Interviewer: The target is a plasmid stabilization protein from an unclassified Helicobacter.

Its sequence is: MQLLITDRFEYELSRILVFIAKNNPQNAIDFKNSLMIKLQNTISMPYACRISAKFNQENIREFIFKGYTIIYKITENIELLGIYRDNIWGS

The starting nanobody, numbered sequentially like the target, is: QWQLVESGGGLVQAGGSLRLSCTASGFPFRIIIPGWYRQTAGNEREWVAFINLAGDAVYADSVKGRFTISRDNAKNTVYLQMNSLKPEDTAVYYCATIPLRTFGEPSWGQGTPVTVSS

Designer: All structures and effects of substitutions here are computed predictions, not measurements.

Interviewer: The first mutant is I51V in the binder's CDR2, where I51 only grazes target V18. Is it predicted to bind more strongly or more weakly than the start?

Designer: Neither, it is about on par, so the start remains our reference. V51 makes no lasting contact, which suggests the lost methyl group contributes little.

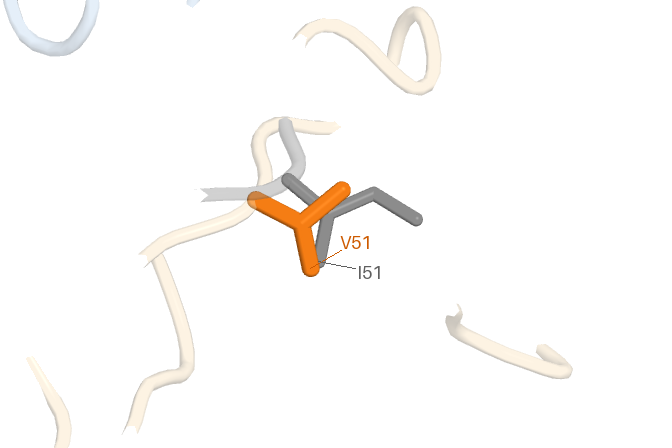
Close-up of I51V, with the old side chain gray and the new one orange; target residues, blue in other close-ups, are too distant to be drawn. These views use one predicted model apiece and draw its polar contacts as dashes; a bond that most other predictions lack is treated as absent in the text.

Interviewer: Next come L53Y in CDR2 and L100F in CDR3. L53 lies against target E10, Y11 and S14, and L100 against S14. Is predicted binding preserved?

Designer: No, it's reduced. The mutant cannot be placed reliably on the target, so no contacts explain the result. One or both rings may be too bulky.

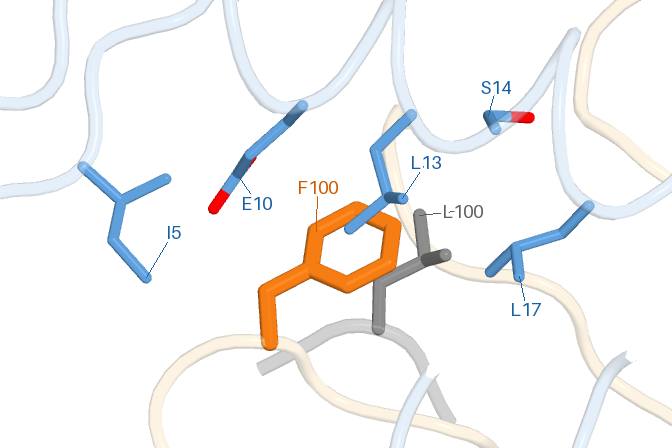
L100F with target I5, E10, L13, S14 and L17.

Interviewer: Would L53H with F103Q likely compromise the binder's hold? F103, in CDR3, rests on target N33, M36 and I37.

Designer: Unlikely; the predicted hold stays about the same, and the reference stands. H53 only brushes E10, while Q103 still meets N33 and I37. New hydrogen bonds, from binder N52 to the target S14 backbone and from the binder P99 backbone to target K32, may offset the lost packing.

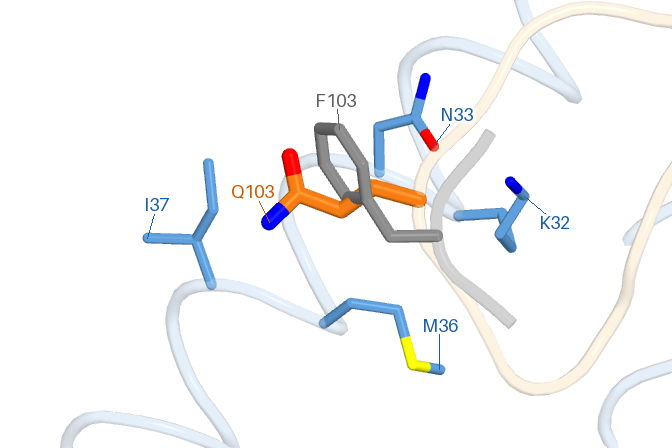
F103Q with target K32, N33, M36 and I37.

Interviewer: N52G removes a CDR2 side chain that sits against target S14 and V18. Is that a stronger or weaker binder?

Designer: Far stronger in the prediction, and it becomes the reference. G52 hardly touches those residues, but the backbones of binder I32 and L53 now hydrogen-bond to S14. Glycine probably lets the loops settle closer to the target helix. That apparently outweighs losing the salt bridges from binder D56 to target R15 and from binder R101 to target E10.

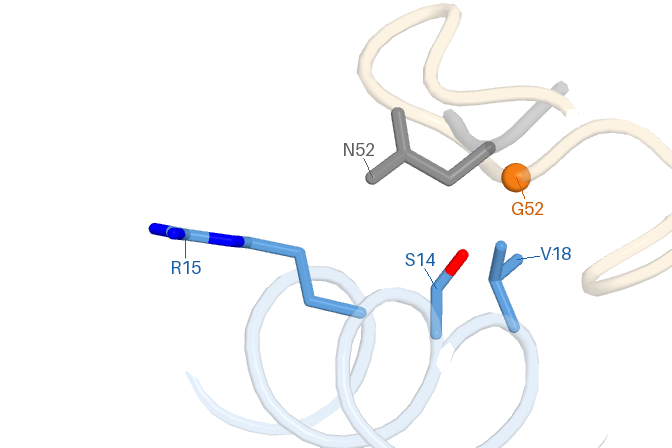
N52G with target S14, R15 and V18.

Interviewer: Now take I32N, D56M and F103I. In CDR1, I32 both touches and hydrogen-bonds to target S14. In CDR2, D56 leans on target V18, while F103 covers N33, M36 and I37. Does binding survive intact?

Designer: No, it's predicted to fall sharply. N32 loses S14, M56 lies against target R15, and I103 keeps the same partners. Binder R30 also loses its salt bridges to target D7 and E10. A loosened CDR1 is a plausible cause, though no substitution is isolated here.

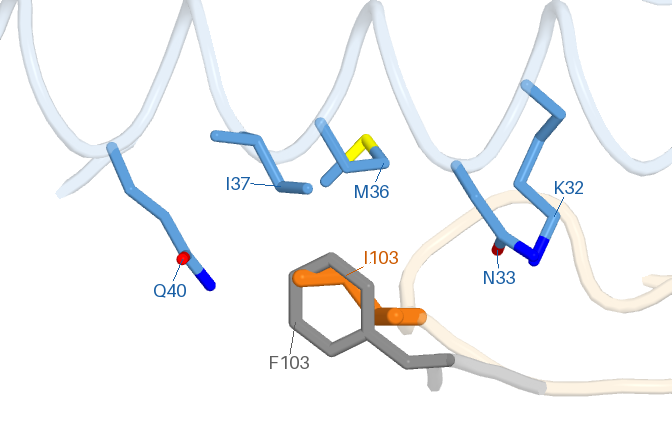
F103I with target K32, N33, M36, I37 and Q40.

Interviewer: Would I32P, P99D and G104A together loosen the hold? I32 bonds to target S14, and in CDR3 the backbones of P99 and G104 bond to target K32 and N33, respectively.

Designer: Yes, the predicted hold weakens. P32 only skims target E10 and S14, and D99 and A104 make no consistent contact. Losing these backbone bonds probably matters, but their shares cannot be separated.

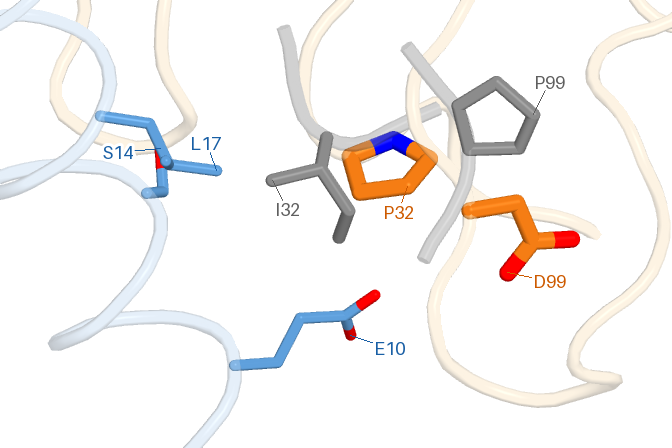
I32P and P99D with target E10, S14 and L17.

Interviewer: I31S in CDR1 comes with A57I in CDR2. Neither old residue reliably touches the target. Stronger or weaker than the reference?

Designer: Stronger, by the prediction, and both are carried forward. S31 hydrogen-bonds to target E10, while I57 just reaches target V18. Binder V58 gains contact with target A21, although R30 loses its salt bridges. The small hydroxyl plausibly suits the E10 carboxylate, but this pair alone cannot assign the credit.

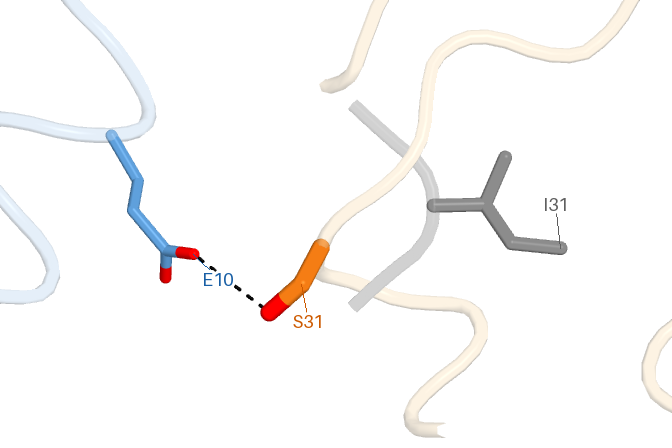
I31S with target E10.

Interviewer: Consider L100D, T102D and E105D in CDR3. L100 touches target L13 and S14, the T102 backbone bonds to target K32, and E105 bonds to target N33 while lying near the like-charged target D30. Is binding preserved?

Designer: No, modelled binding is greatly reduced. D100 only grazes target I29, the other aspartates disengage, and the bond from S31 to E10 goes too. Putting charge where leucine packed, within an increasingly acidic loop, is probably costly.

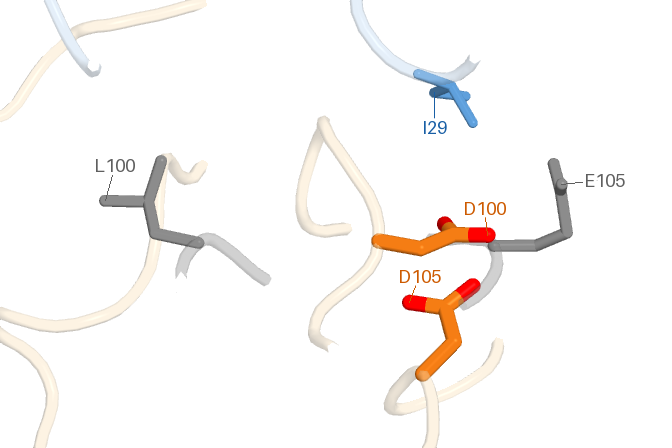
L100D and E105D with target I29, the old binder laid onto the new pose.

Interviewer: Would T102K with G104Q compromise the hold? Both old residues bond through their backbones to target K32, and G104 also to N33.

Designer: Yes, the prediction is a weaker hold. Both keep their K32 bonds, but Q104 loses N33, and binder V58 leaves target A21. Alanine at 104 also lacked the N33 bond, so the loop may need glycine's flexibility, though neither substitution appears alone.

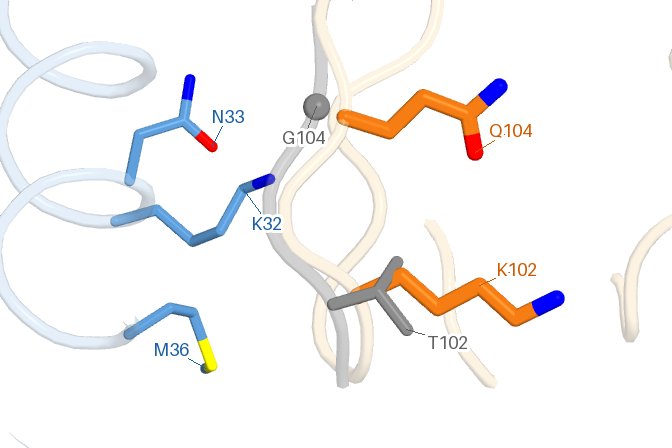
G104Q and T102K with target K32, N33 and M36.

Interviewer: R101W replaces a CDR3 arginine that lies against target I5 and E10 and forms a salt bridge with E10. Is the mutant stronger or weaker?

Designer: Much weaker, as computed. W101 contacts target I5, F9 and L13 and even hydrogen-bonds to E10, but the charge pairing at this position is gone. L100 also leaves target S14, and G104 loses its K32 bond. The large ring may disturb the loop while failing to replace the charge.

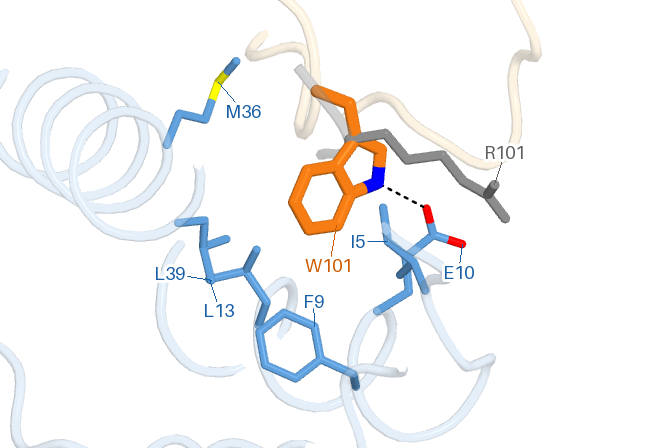
R101W with target I5, F9, E10, L13, M36 and L39.

Interviewer: What about I33Y, G52N and L100H? On the target, CDR1's I33 meets S14 and L17, G52 skims S14 and V18, and L100 meets L13 and S14. Is binding maintained?

Designer: No, predicted binding drops steeply, and no trustworthy arrangement emerges from which to read contacts. G52N undoes an earlier large gain, and the two rings may add crowding around S14.

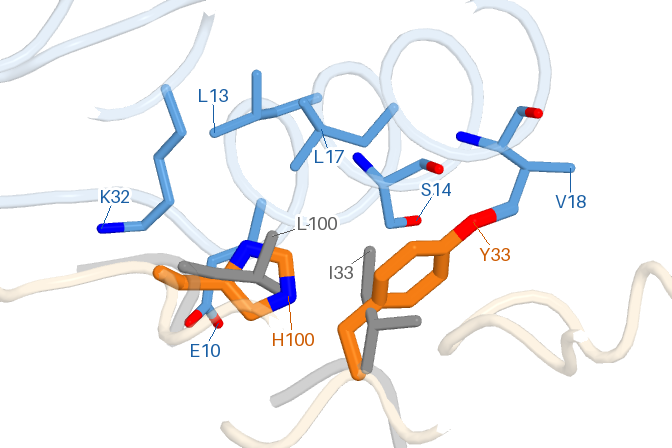
L100H and I33Y with target E10, L13, S14, L17, V18 and K32.

Interviewer: Would F103I on its own weaken the grip? In the present reference, F103 touches target N33 and I37.

Designer: Unlikely; the modelled grip is about the same, so the reference keeps F103. I103 touches N33, M36 and I37, while binder E105 shifts its hydrogen bond from target N33 to Q26. An aromatic ring seems unnecessary here.

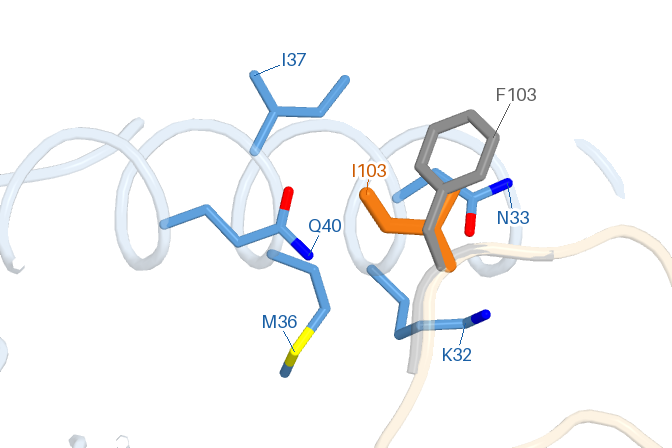
F103I with target K32, N33, M36, I37 and Q40.

Interviewer: Another mutant combines F50Y, I98L and R101G. CDR2's F50 rests on target P25, CDR3's I98 on target I29, and R101 on I5 and its salt-bridge partner E10. Stronger or weaker?

Designer: Far weaker, the prediction says. Y50 moves to target A21, L98 only brushes target L17 and A28, and G101 keeps faint contacts with no salt bridge. That fits the value of arginine suggested by R101W, though the other substitutions may contribute.

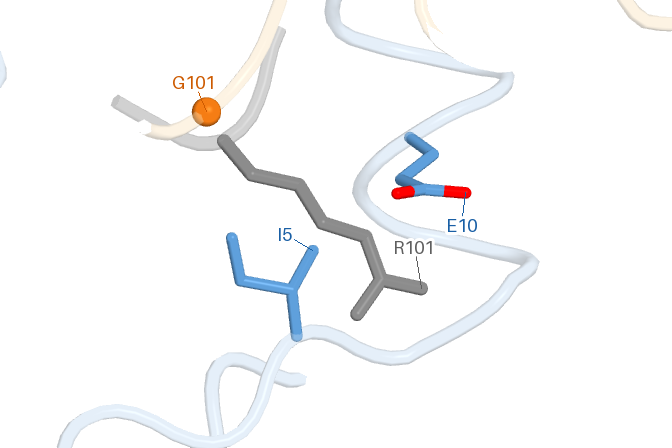
R101G with target I5 and E10.

Interviewer: Now F103I comes with E105G and P106L, all in CDR3. F103 touches target N33 and I37, E105 bonds to N33 near target D30, and P106 sits on target I29. Is binding preserved?

Designer: Preserved and improved in the prediction, so this becomes the reference. I103 contacts N33 and M36, G105 grazes I29, and L106 lies against I29. Since F103I alone is neutral, the gain probably involves the other two, perhaps through less repulsion from D30 or a better fit on I29.

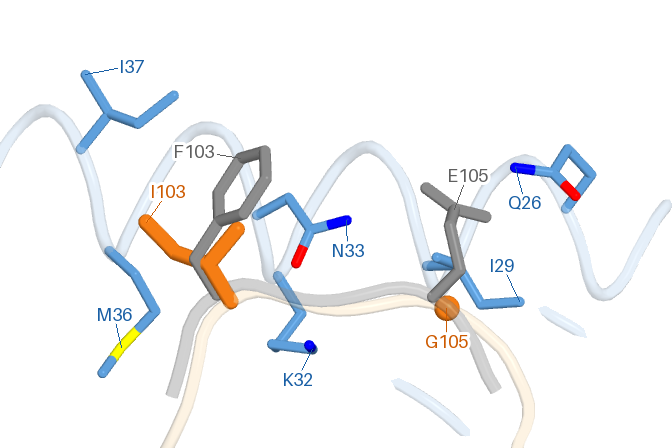
F103I and E105G with target Q26, I29, K32, N33, M36 and I37.

Interviewer: Would D56G with L106N compromise the hold? D56 leans on target V18, and L106 on target I29.

Designer: Yes, the hold is expected to weaken. Both new residues scarcely reach those partners, and binder I33 and L53 lose some packing around target S14. Poorer coverage of the hydrophobic V18 and I29 is a likely reason.

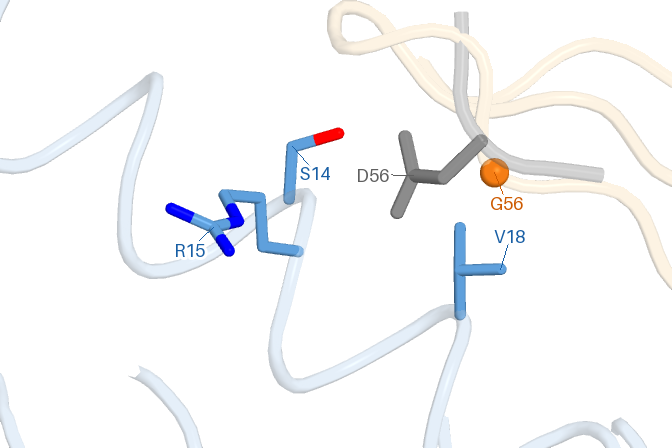
D56G with target S14, R15 and V18.

Interviewer: S31I restores the starting residue in place of the serine that bonds to target E10. Is that stronger or weaker?

Designer: Predicted to be far weaker. I31 makes no stable contact, and a regained salt bridge from binder R30 to E10 does not make up for it. This isolates position 31 and suggests its hydrogen bond matters.

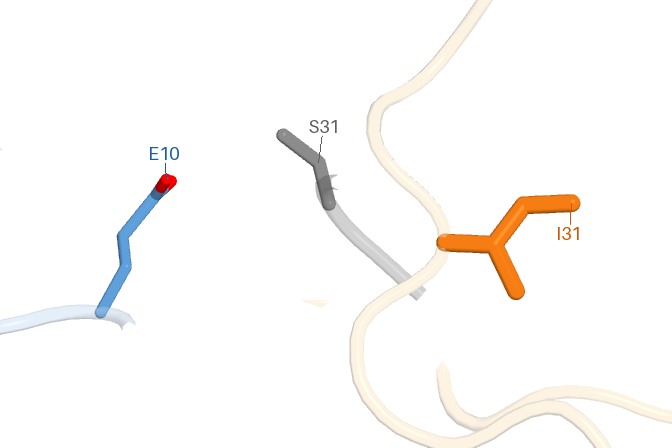
S31I with target E10.

Interviewer: And S31N with A54S? S31 bonds to target E10, while A54 in CDR2 nestles against target Y11 and R15. Is binding retained?

Designer: No, computed binding is reduced. N31 still bonds to E10, but S54 makes only glancing contact with Y11 and R15. The cost may come from polarity at 54, the larger residue at 31, or both.

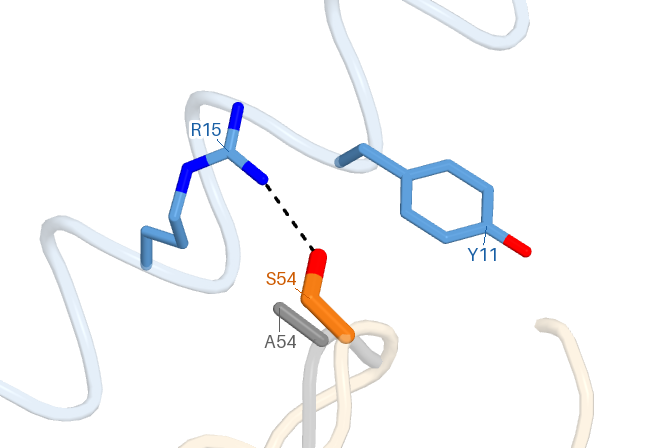
A54S with target Y11 and R15.

Interviewer: Which design ranks highest overall?

Designer: The one carrying I31S, N52G, A57I, F103I, E105G and P106L. It is predicted to bind far better than the start, with a confidently modelled interface.

Its sequence is: QWQLVESGGGLVQAGGSLRLSCTASGFPFRSIIPGWYRQTAGNEREWVAFIGLAGDIVYADSVKGRFTISRDNAKNTVYLQMNSLKPEDTAVYYCATIPLRTIGGLSWGQGTPVTVSS

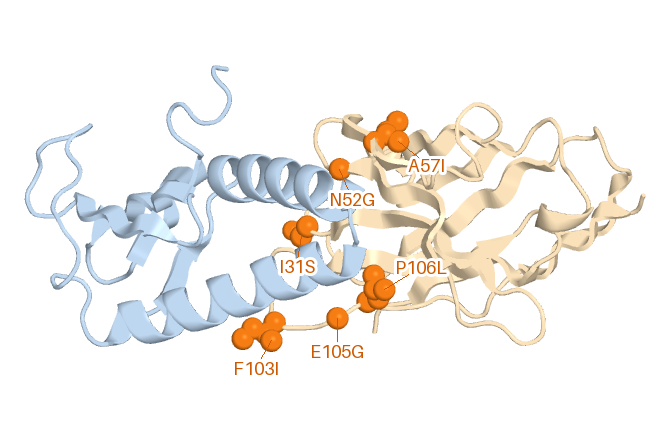
The whole final complex, with the target pale blue, the binder pale orange and the side chains that differ from the start as orange spheres.

Interviewer: What does this target want from a binder?

Designer: The predictions favor a close fit against the target's helical surface from E10 to K22. The clearest evidence supports glycine at binder position 52, beside target S14 and V18, and two partners for target E10: serine at 31 for a hydrogen bond and arginine at 101 for a salt bridge. Binder I33, L53, A54, V58 and L100 supply nonpolar packing around them, although none is tested alone.

Along target I29 to M36, the predictions favor aliphatic side chains at binder 98 and 106, and backbone hydrogen bonds from P99, T102 and G104 to target K32 or N33. Position 103 accepts phenylalanine or isoleucine, and 105 may do better without a negative charge.

They disfavor isoleucine at 31, asparagine at 52 and tryptophan at 101. With less certainty, because the substitutions come in groups, they also argue against bulky rings around target S14, extra acidic residues in CDR3 and a side chain at 104.